Engineer: The target is a RusA family crossover junction endodeoxyribonuclease from Pseudomonadota: MIILPHPVSANRYWRTFRNRTVRSAEANQYRKDAQFAFLLAKGQKHAGPVRVSIQFHPRTNKDGSASKMRLDIDNVIKVALDALNGLAYEDDKQIVAVSAELAGPVPHGGLTVTVEAA

The starting design is an antibody Fv, numbered sequentially along each chain: VH: QVQLVQSGGGVVQPRRSLRLSCAASGFTFSSYTFHWVRQAPGKGLEWVAVIDVEGDLTYYADSVKGRFTVSRDNSKNTLYLQMNSLRAEDTSVYYCARMDDFRDSSGRVVGVAKTWGQGTLVTVSS VL: QPVLTQPPSASGSPGQRVTISCSGSSSDIGRYGINWYQQLPGTAPKLLIYSNNQRPSGVPDRFSGSKSGTSASLAISGLQSEDEAVYYCAALIFFFSKALVFGGGTKLTVL

Backbone model:
Amino acid sequence: MIILPHPVSANRYWRTFRNRTVRSAEANQYRKDAQFAFLLAKGQKHAGPVRVSIQFHPRTNKDGSASKMRLDIDNVIKVALDALNGLAYEDDKQIVAVSAELAGPVPHGGLTVTVEAA
Amino acid sequence: QVQLVQSGGGVVQPRRSLRLSCAASGFTFSSYTFHWVRQAPGKGLEWVAVIDVEGDLTYYADSVKGRFTVSRDNSKNTLYLQMNSLRAEDTSVYYCARMDDFRDSSGRVVGVAKTWGQGTLVTVSS
Amino acid sequence: QPVLTQPPSASGSPGQRVTISCSGSSSDIGRYGINWYQQLPGTAPKLLIYSNNQRPSGVPDRFSGSKSGTSASLAISGLQSEDEAVYYCAALIFFFSKALVFGGGTKLTVL
Repeated sequence: MIILPHPVSANRYWRTFRNRTVRSAEANQYRKDAQFAFLLAKGQKHAGPVRVSIQFHPRTNKDGSASKMRLDIDNVIKVALDALNGLAYEDDKQIVAVSAELAGPVPHGGLTVTVEAA
Repeated sequence: QVQLVQSGGGVVQPRRSLRLSCAASGFTFSSYTFHWVRQAPGKGLEWVAVIDVEGDLTYYADSVKGRFTVSRDNSKNTLYLQMNSLRAEDTSVYYCARMDDFRDSSGRVVGVAKTWGQGTLVTVSS
Repeated sequence: QPVLTQPPSASGSPGQRVTISCSGSSSDIGRYGINWYQQLPGTAPKLLIYSNNQRPSGVPDRFSGSKSGTSASLAISGLQSEDEAVYYCAALIFFFSKALVFGGGTKLTVL
């Protein structure tokens, strides 16, 4: 189980440079934060096929309710899988199953990610 | 047998530098991640920094970022904390701590700061 | 507002049971578990409890831990004079350049 910060939106994570998709500065910082989280969680790098489970925690409003201004779940999947590439697995082709769900809010938002051998 | 022996503390003036050392024995130093934790006189514990097994990944508390550098020499079994631009609020006992591997009730491996050095006092005073 | 809040002090008589509380500021605190440390005067912290309720080898079973929601507790049964120390709860936090957060500490006095 690896806890990551609230994801950057896919629109700010990726940018176009000379007709190629590249990571933005925000994406590079998010990946550095993911390295930190992976280190602290004693994360395991898998050599073989993996299953990935993602829980998306939206930010909490001031009244304690979940923020309605939240990212689409498919964009959350793309950011989460990219952030763990080179950490939990070397190549995203190792991923044989992905599940993602909206979970309860937390004050700063976040992701809970579990990577298991398939 | 497992020991972390610290050195390099003392009294220094503000804006000066000091390097702390943490020498390891009785275990394979290169297999472990380390933390630095400090404690101001009469105050609680404050996390300072962490370094991975190879020394390639380092992370710092906001209060020390840009001024302190954690490093390691795996050939000398020694962890370092370089403290630059020292301030009065950096006055603390500094501990090095090894991140030990434990299994939780679900069988998952977790890292816990269990093995600590004896601490070294740094006093920043005019 | 502190991330982990502990009472500043606690007390008990020899042979009694004492509990020390630790409250997280939000539900995302302590998701990797809560650890407990004992610090005797002039010494480094000693790990008593990890992952809410697990005792490392060499810690007496009169020390126990629990967690419910955002609250954790350390219990010390059969209180002894050598238990007079400061007790810290701790949690892993991955946000805003924080790796490990400690509570403010609870000074336990044995009467």

How does it sit?

Analyst: All structures and binding effects here are computed, not measured. VH CDR-H2 and VL CDR-L3 meet the target helix carrying F36, L39 and L40, and VH D101 forms a salt bridge with target K42. The VL loops also cover the target's N-terminal residues around I3 and its V106 to H108 loop.

Engineer: What does VL F94V do?

Analyst: It is predicted to be neutral, so the parent sequence stays. In CDR-L3, phenylalanine touches target A37 and L40, while valine touches P5 and A37, perhaps an even hydrophobic trade.

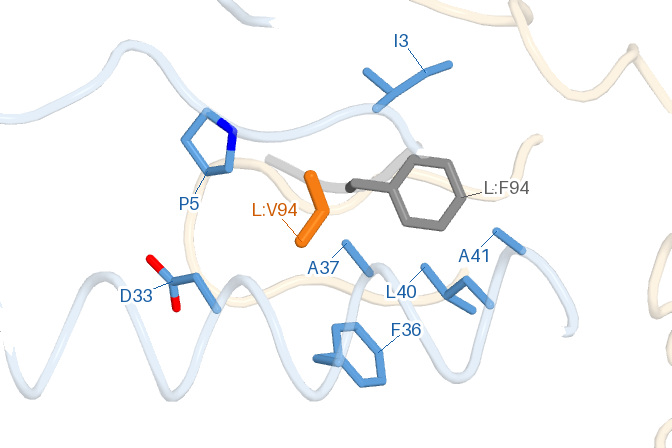
VL F94V near target P5, A37 and L40, with the old side chain gray, the new one orange and target residues blue. Dashes in these pictures mark polar contacts in a single prediction; the text goes by what most predictions agree on, which may be fewer bonds.

Engineer: And VH V50T + VL F95Y?

Analyst: This design is predicted to bind better and becomes the parent sequence. VH 50, in CDR-H2, shifts from target L39 to F36, VL 95 loses its contact with target P5, and VH Y59 gains a hydrogen bond to target D33. Neither mutation can be credited alone.

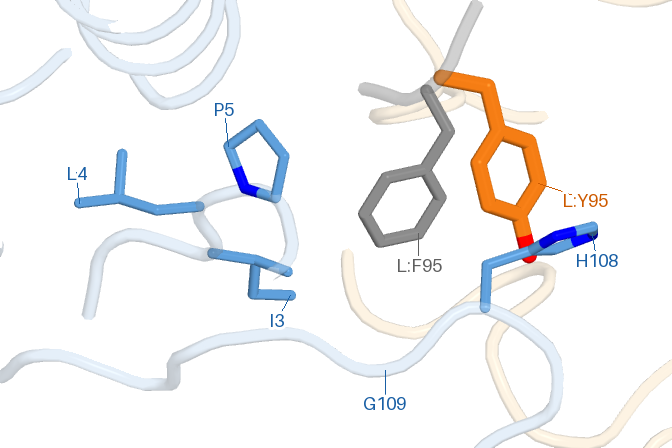
VL F95Y near target P5 and H108.

Engineer: What about VL D28F + VL K98E?

Analyst: The predicted effect is positive, and both are carried forward. In CDR-L1, aspartate touches only target V106, whereas phenylalanine reaches I3, H57, V106 and G110. VL 98 loses a marginal contact with target F36, and several other contacts rearrange. Covering a largely nonpolar patch with a ring plausibly helps, though the mutations are not separated.

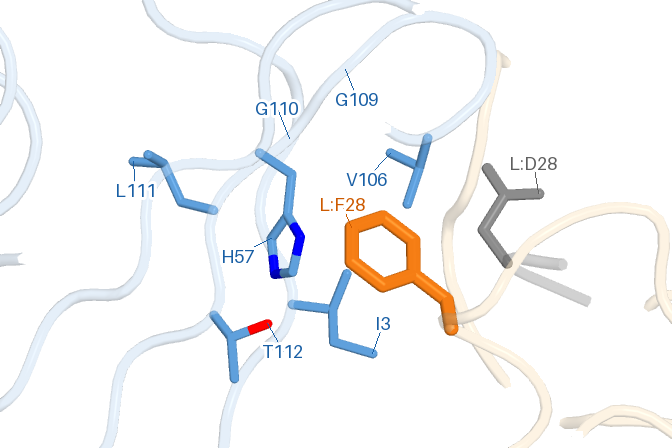
VL D28F near target I3, H57, V106 and G110.

Engineer: How does VL F94Y + VL Y95F fare?

Analyst: It comes out behind in the prediction. VL Y94 adds a hydrogen bond to target D33 but leaves P5. VL F95 lacks the hydroxyl that, in the parent sequence, now bonds to the target P107 backbone. VH L57 and Y59 also lose contacts, and either mutation could be responsible.

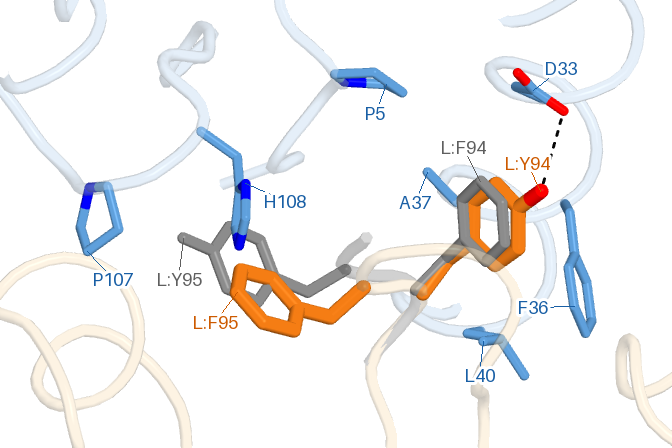
VL F94Y + VL Y95F near target P5, D33 and P107.

Engineer: And VH Y59N?

Analyst: It is predicted to be beneficial and joins the parent sequence. This CDR-H2 tyrosine hydrogen-bonds to target Q29 and D33 and lies against K32 and F36; asparagine keeps only F36. Meanwhile VL Y32 gains hydrogen bonds to the target backbone at M1 and I3, and VL R31 moves from target Q55 and T112 to I3. The smaller residue may let the Fv settle better overall.

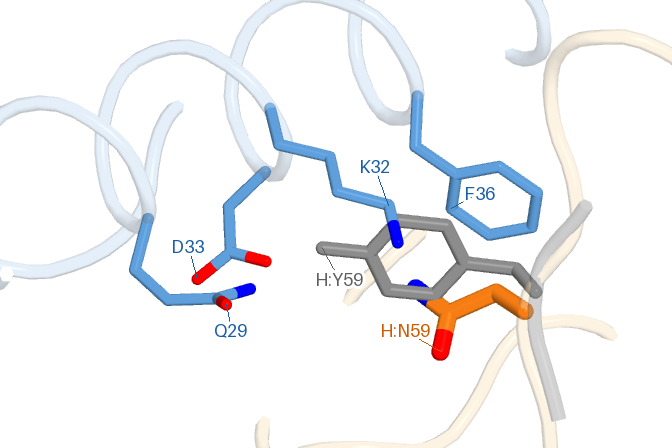
VH Y59N near target Q29, K32, D33 and F36.

Engineer: What happens with VL A99M?

Analyst: It is predicted to bind far worse. The CDR-L3 alanine rests against target F36, and with methionine the Fv has no reliable placement. There may be room only for a small side chain.

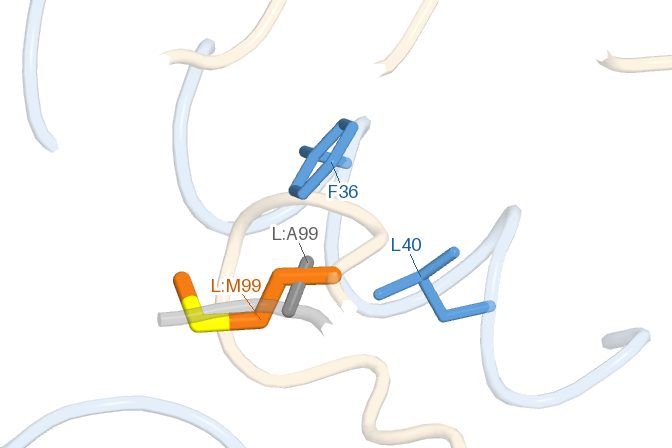
VL A99M overlaid on the parent pose near target F36 and L40.

Engineer: And VL F94R?

Analyst: The predicted effect is strongly negative. The phenylalanine now lies against target P5, D33, F36 and A37. The arginine design's pose is uncertain, but a charge probably suits this mostly nonpolar surface poorly.

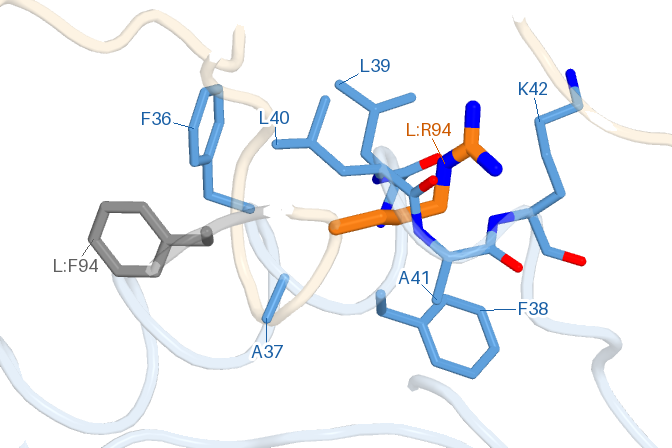
VL F94R overlaid on the parent pose near target F36, A37 and L40.

Engineer: What about VL F28E?

Analyst: It falls far behind in the prediction, with no dependable pose. Glutamate presumably cannot replace the ring against target I3, H57, V106 and G110, which supports a role for VL F28 itself.

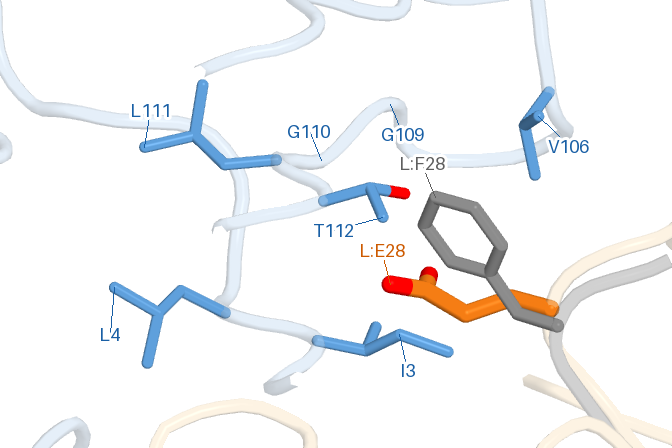
VL F28E overlaid on the parent pose near target I3, V106 and G110.

Engineer: And VH R108G?

Analyst: It is predicted to be highly deleterious, and the pose becomes uncertain. This CDR-H3 arginine has no stable contact with the target, so contacts do not explain the result. Glycine might loosen the loop.

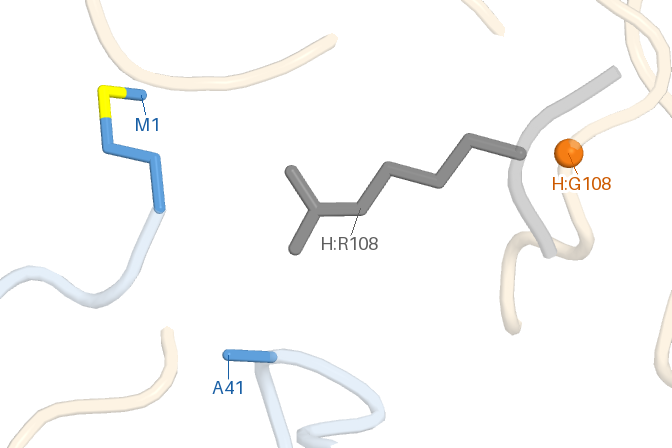
VH R108G overlaid on the parent pose near target M1 and A41.

Engineer: What does VL R31W do?

Analyst: That design is predicted to bind much worse. Both side chains touch target M1 and I3 from CDR-L1, so the contacts offer no explanation. Lost charge or added bulk may matter.

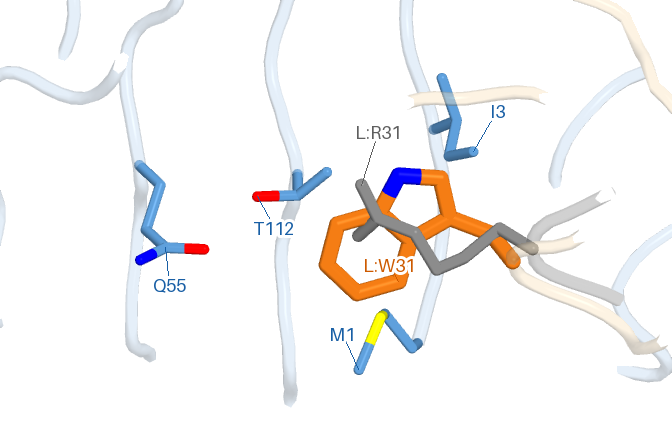
VL R31W near target M1 and I3.

Engineer: And VL I93T?

Analyst: The predicted effect is large and negative. The CDR-L3 isoleucine leans on target I3, and the threonine design cannot be placed with confidence. A shorter, more polar residue probably covers I3 less well.

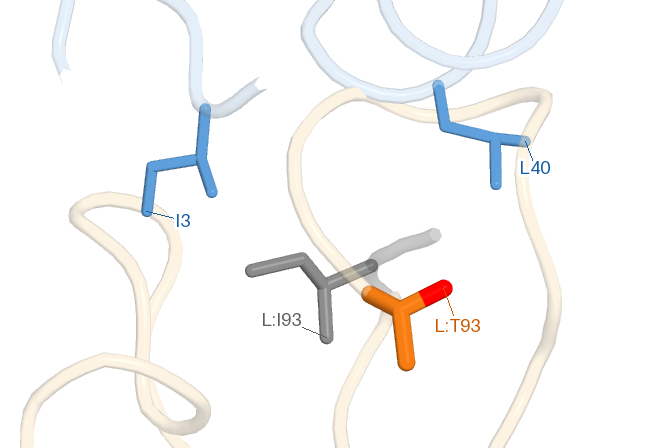
VL I93T overlaid on the parent pose near target I3 and L40.

Engineer: How about VH D101G?

Analyst: It comes out far behind in the prediction. The CDR-H3 salt bridge to target K42 disappears and the Fv sits differently, with glycine only grazing target F36 and L40. The charge pair may help fix the orientation.

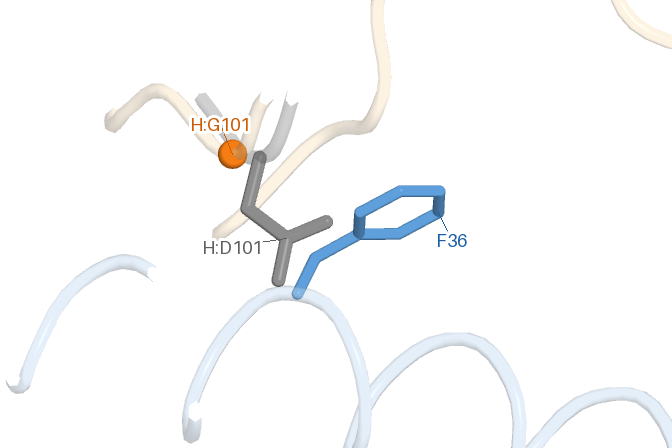
VH D101G near target F36, with the parent binder overlaid on the new pose.

Engineer: And VH V110I?

Analyst: Predicted binding is about unchanged, so the parent sequence keeps valine. Either residue just brushes target K42 from CDR-H3, apparently leaving the extra carbon little to do.

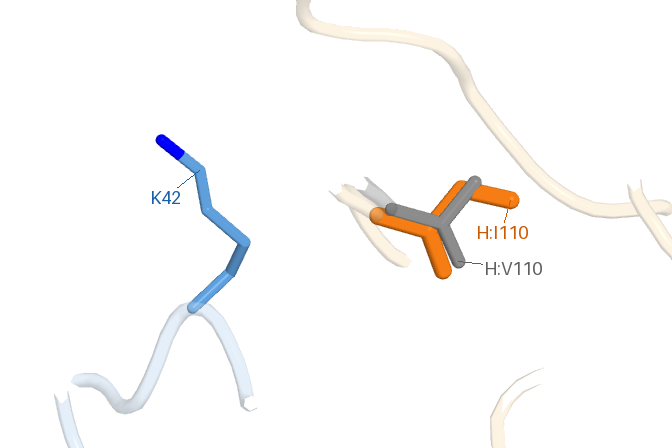
VH V110I near target K42.

Engineer: What about VL F28D + VL L92P?

Analyst: The pair is predicted to be strongly deleterious, with no trustworthy pose. It removes the ring beside target I3 and V106, and the CDR-L3 leucine on target L40. Proline could also distort the loop, but each mutation's share is unknown.

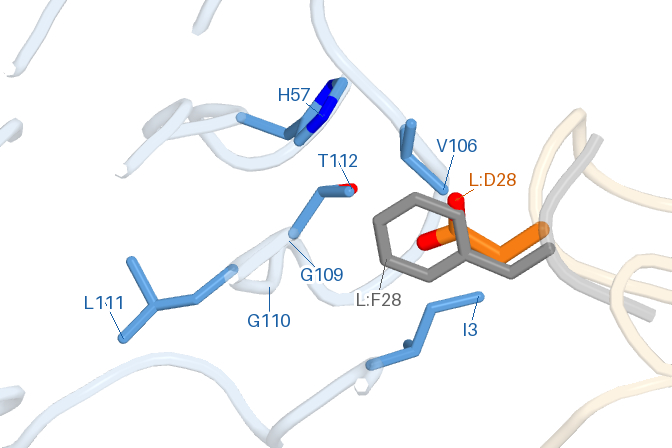
VL F28D overlaid on the parent pose near target I3, H57 and V106.

Engineer: And VH T33H?

Analyst: It is predicted to bind far worse. The CDR-H1 threonine now only skims target L39, and histidine leaves the placement unresolved. So slight a contact explains little, though the ring might crowd its neighbors.

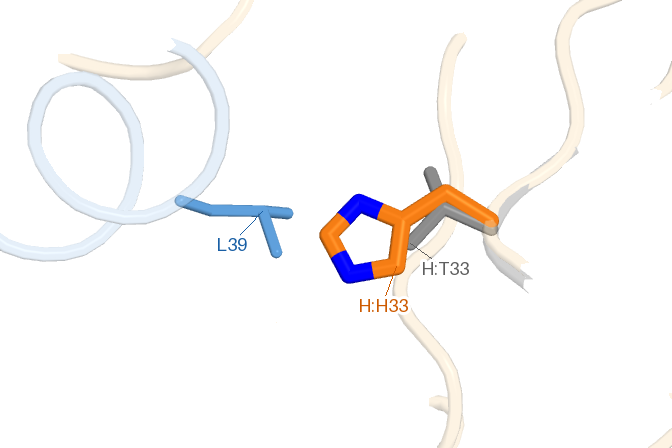
VH T33H overlaid on the parent pose near target L39.

Engineer: How does VL A99Y fare?

Analyst: The prediction puts it far behind. Tyrosine keeps target F36 and adds L40, but VH L57 loses target L39 and VL I93 loses target I3. As with methionine, bulk here may disturb the surrounding fit.

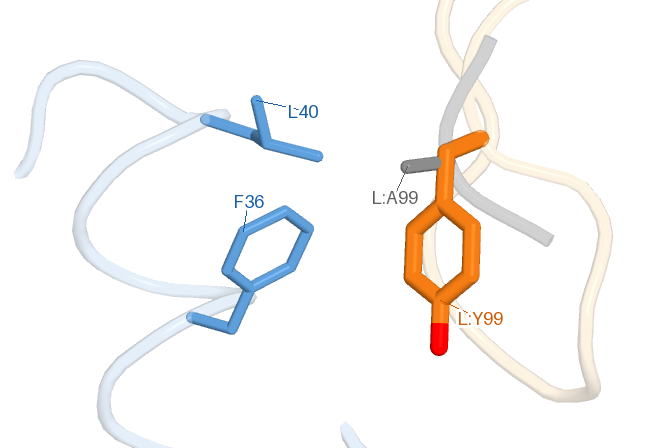
VL A99Y near target F36 and L40.

Engineer: And VH R108I + VL Y95F?

Analyst: The predicted effect is strongly negative. Neither residue at VH 108 contacts the target steadily. VL F95 keeps target H108 but loses the hydrogen bond to the P107 backbone. That loss may contribute, but so may removing the arginine, given the glycine result.

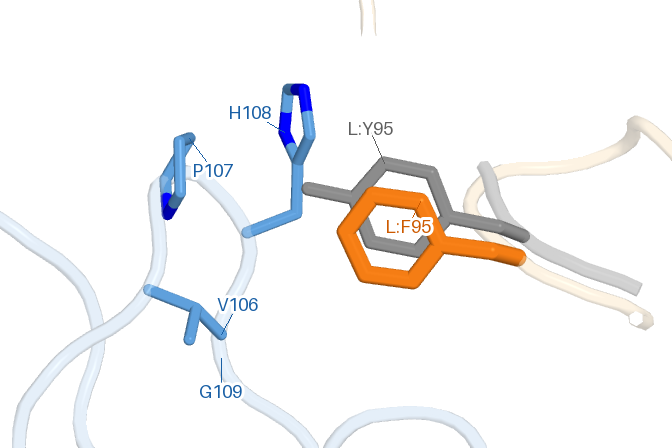
VL Y95F near target P107 and H108.

Engineer: Which design is best overall?

Analyst: The one carrying VH V50T + VH Y59N + VL D28F + VL F95Y + VL K98E. It is predicted to bind far better than the start, with a confidently modelled interface: VH: QVQLVQSGGGVVQPRRSLRLSCAASGFTFSSYTFHWVRQAPGKGLEWVATIDVEGDLTNYADSVKGRFTVSRDNSKNTLYLQMNSLRAEDTSVYYCARMDDFRDSSGRVVGVAKTWGQGTLVTVSS VL: QPVLTQPPSASGSPGQRVTISCSGSSSFIGRYGINWYQQLPGTAPKLLIYSNNQRPSGVPDRFSGSKSGTSASLAISGLQSEDEAVYYCAALIFYFSEALVFGGGTKLTVL

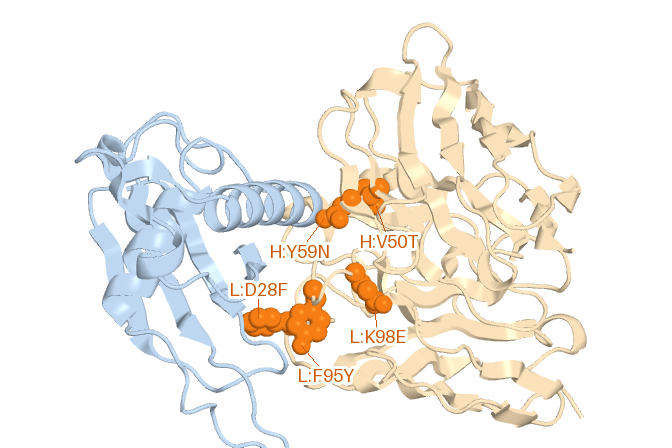
The final complex, with the target pale blue, the binder pale orange and side chains that differ from the start as orange spheres.

Engineer: What does this target want from a binder?

Analyst: The predictions favor hydrophobic cover of two patches. Around target I3, that means an aromatic VL F28 and an aliphatic VL I93. Along the target helix, it means nonpolar VH L57, VL L92 and VL F94, with compact VL A99, VH T50 and VH N59 against target F36. The favored polar anchors are an acidic VH D101 for target K42, and tyrosines VL Y32 and Y95 for the target backbone.

They disfavor charge at VL 28 or 94, bulk at VL 99, histidine at VH 33 and tryptophan at VL 31. They also favor keeping VH R108, although it has no steady partner on the target.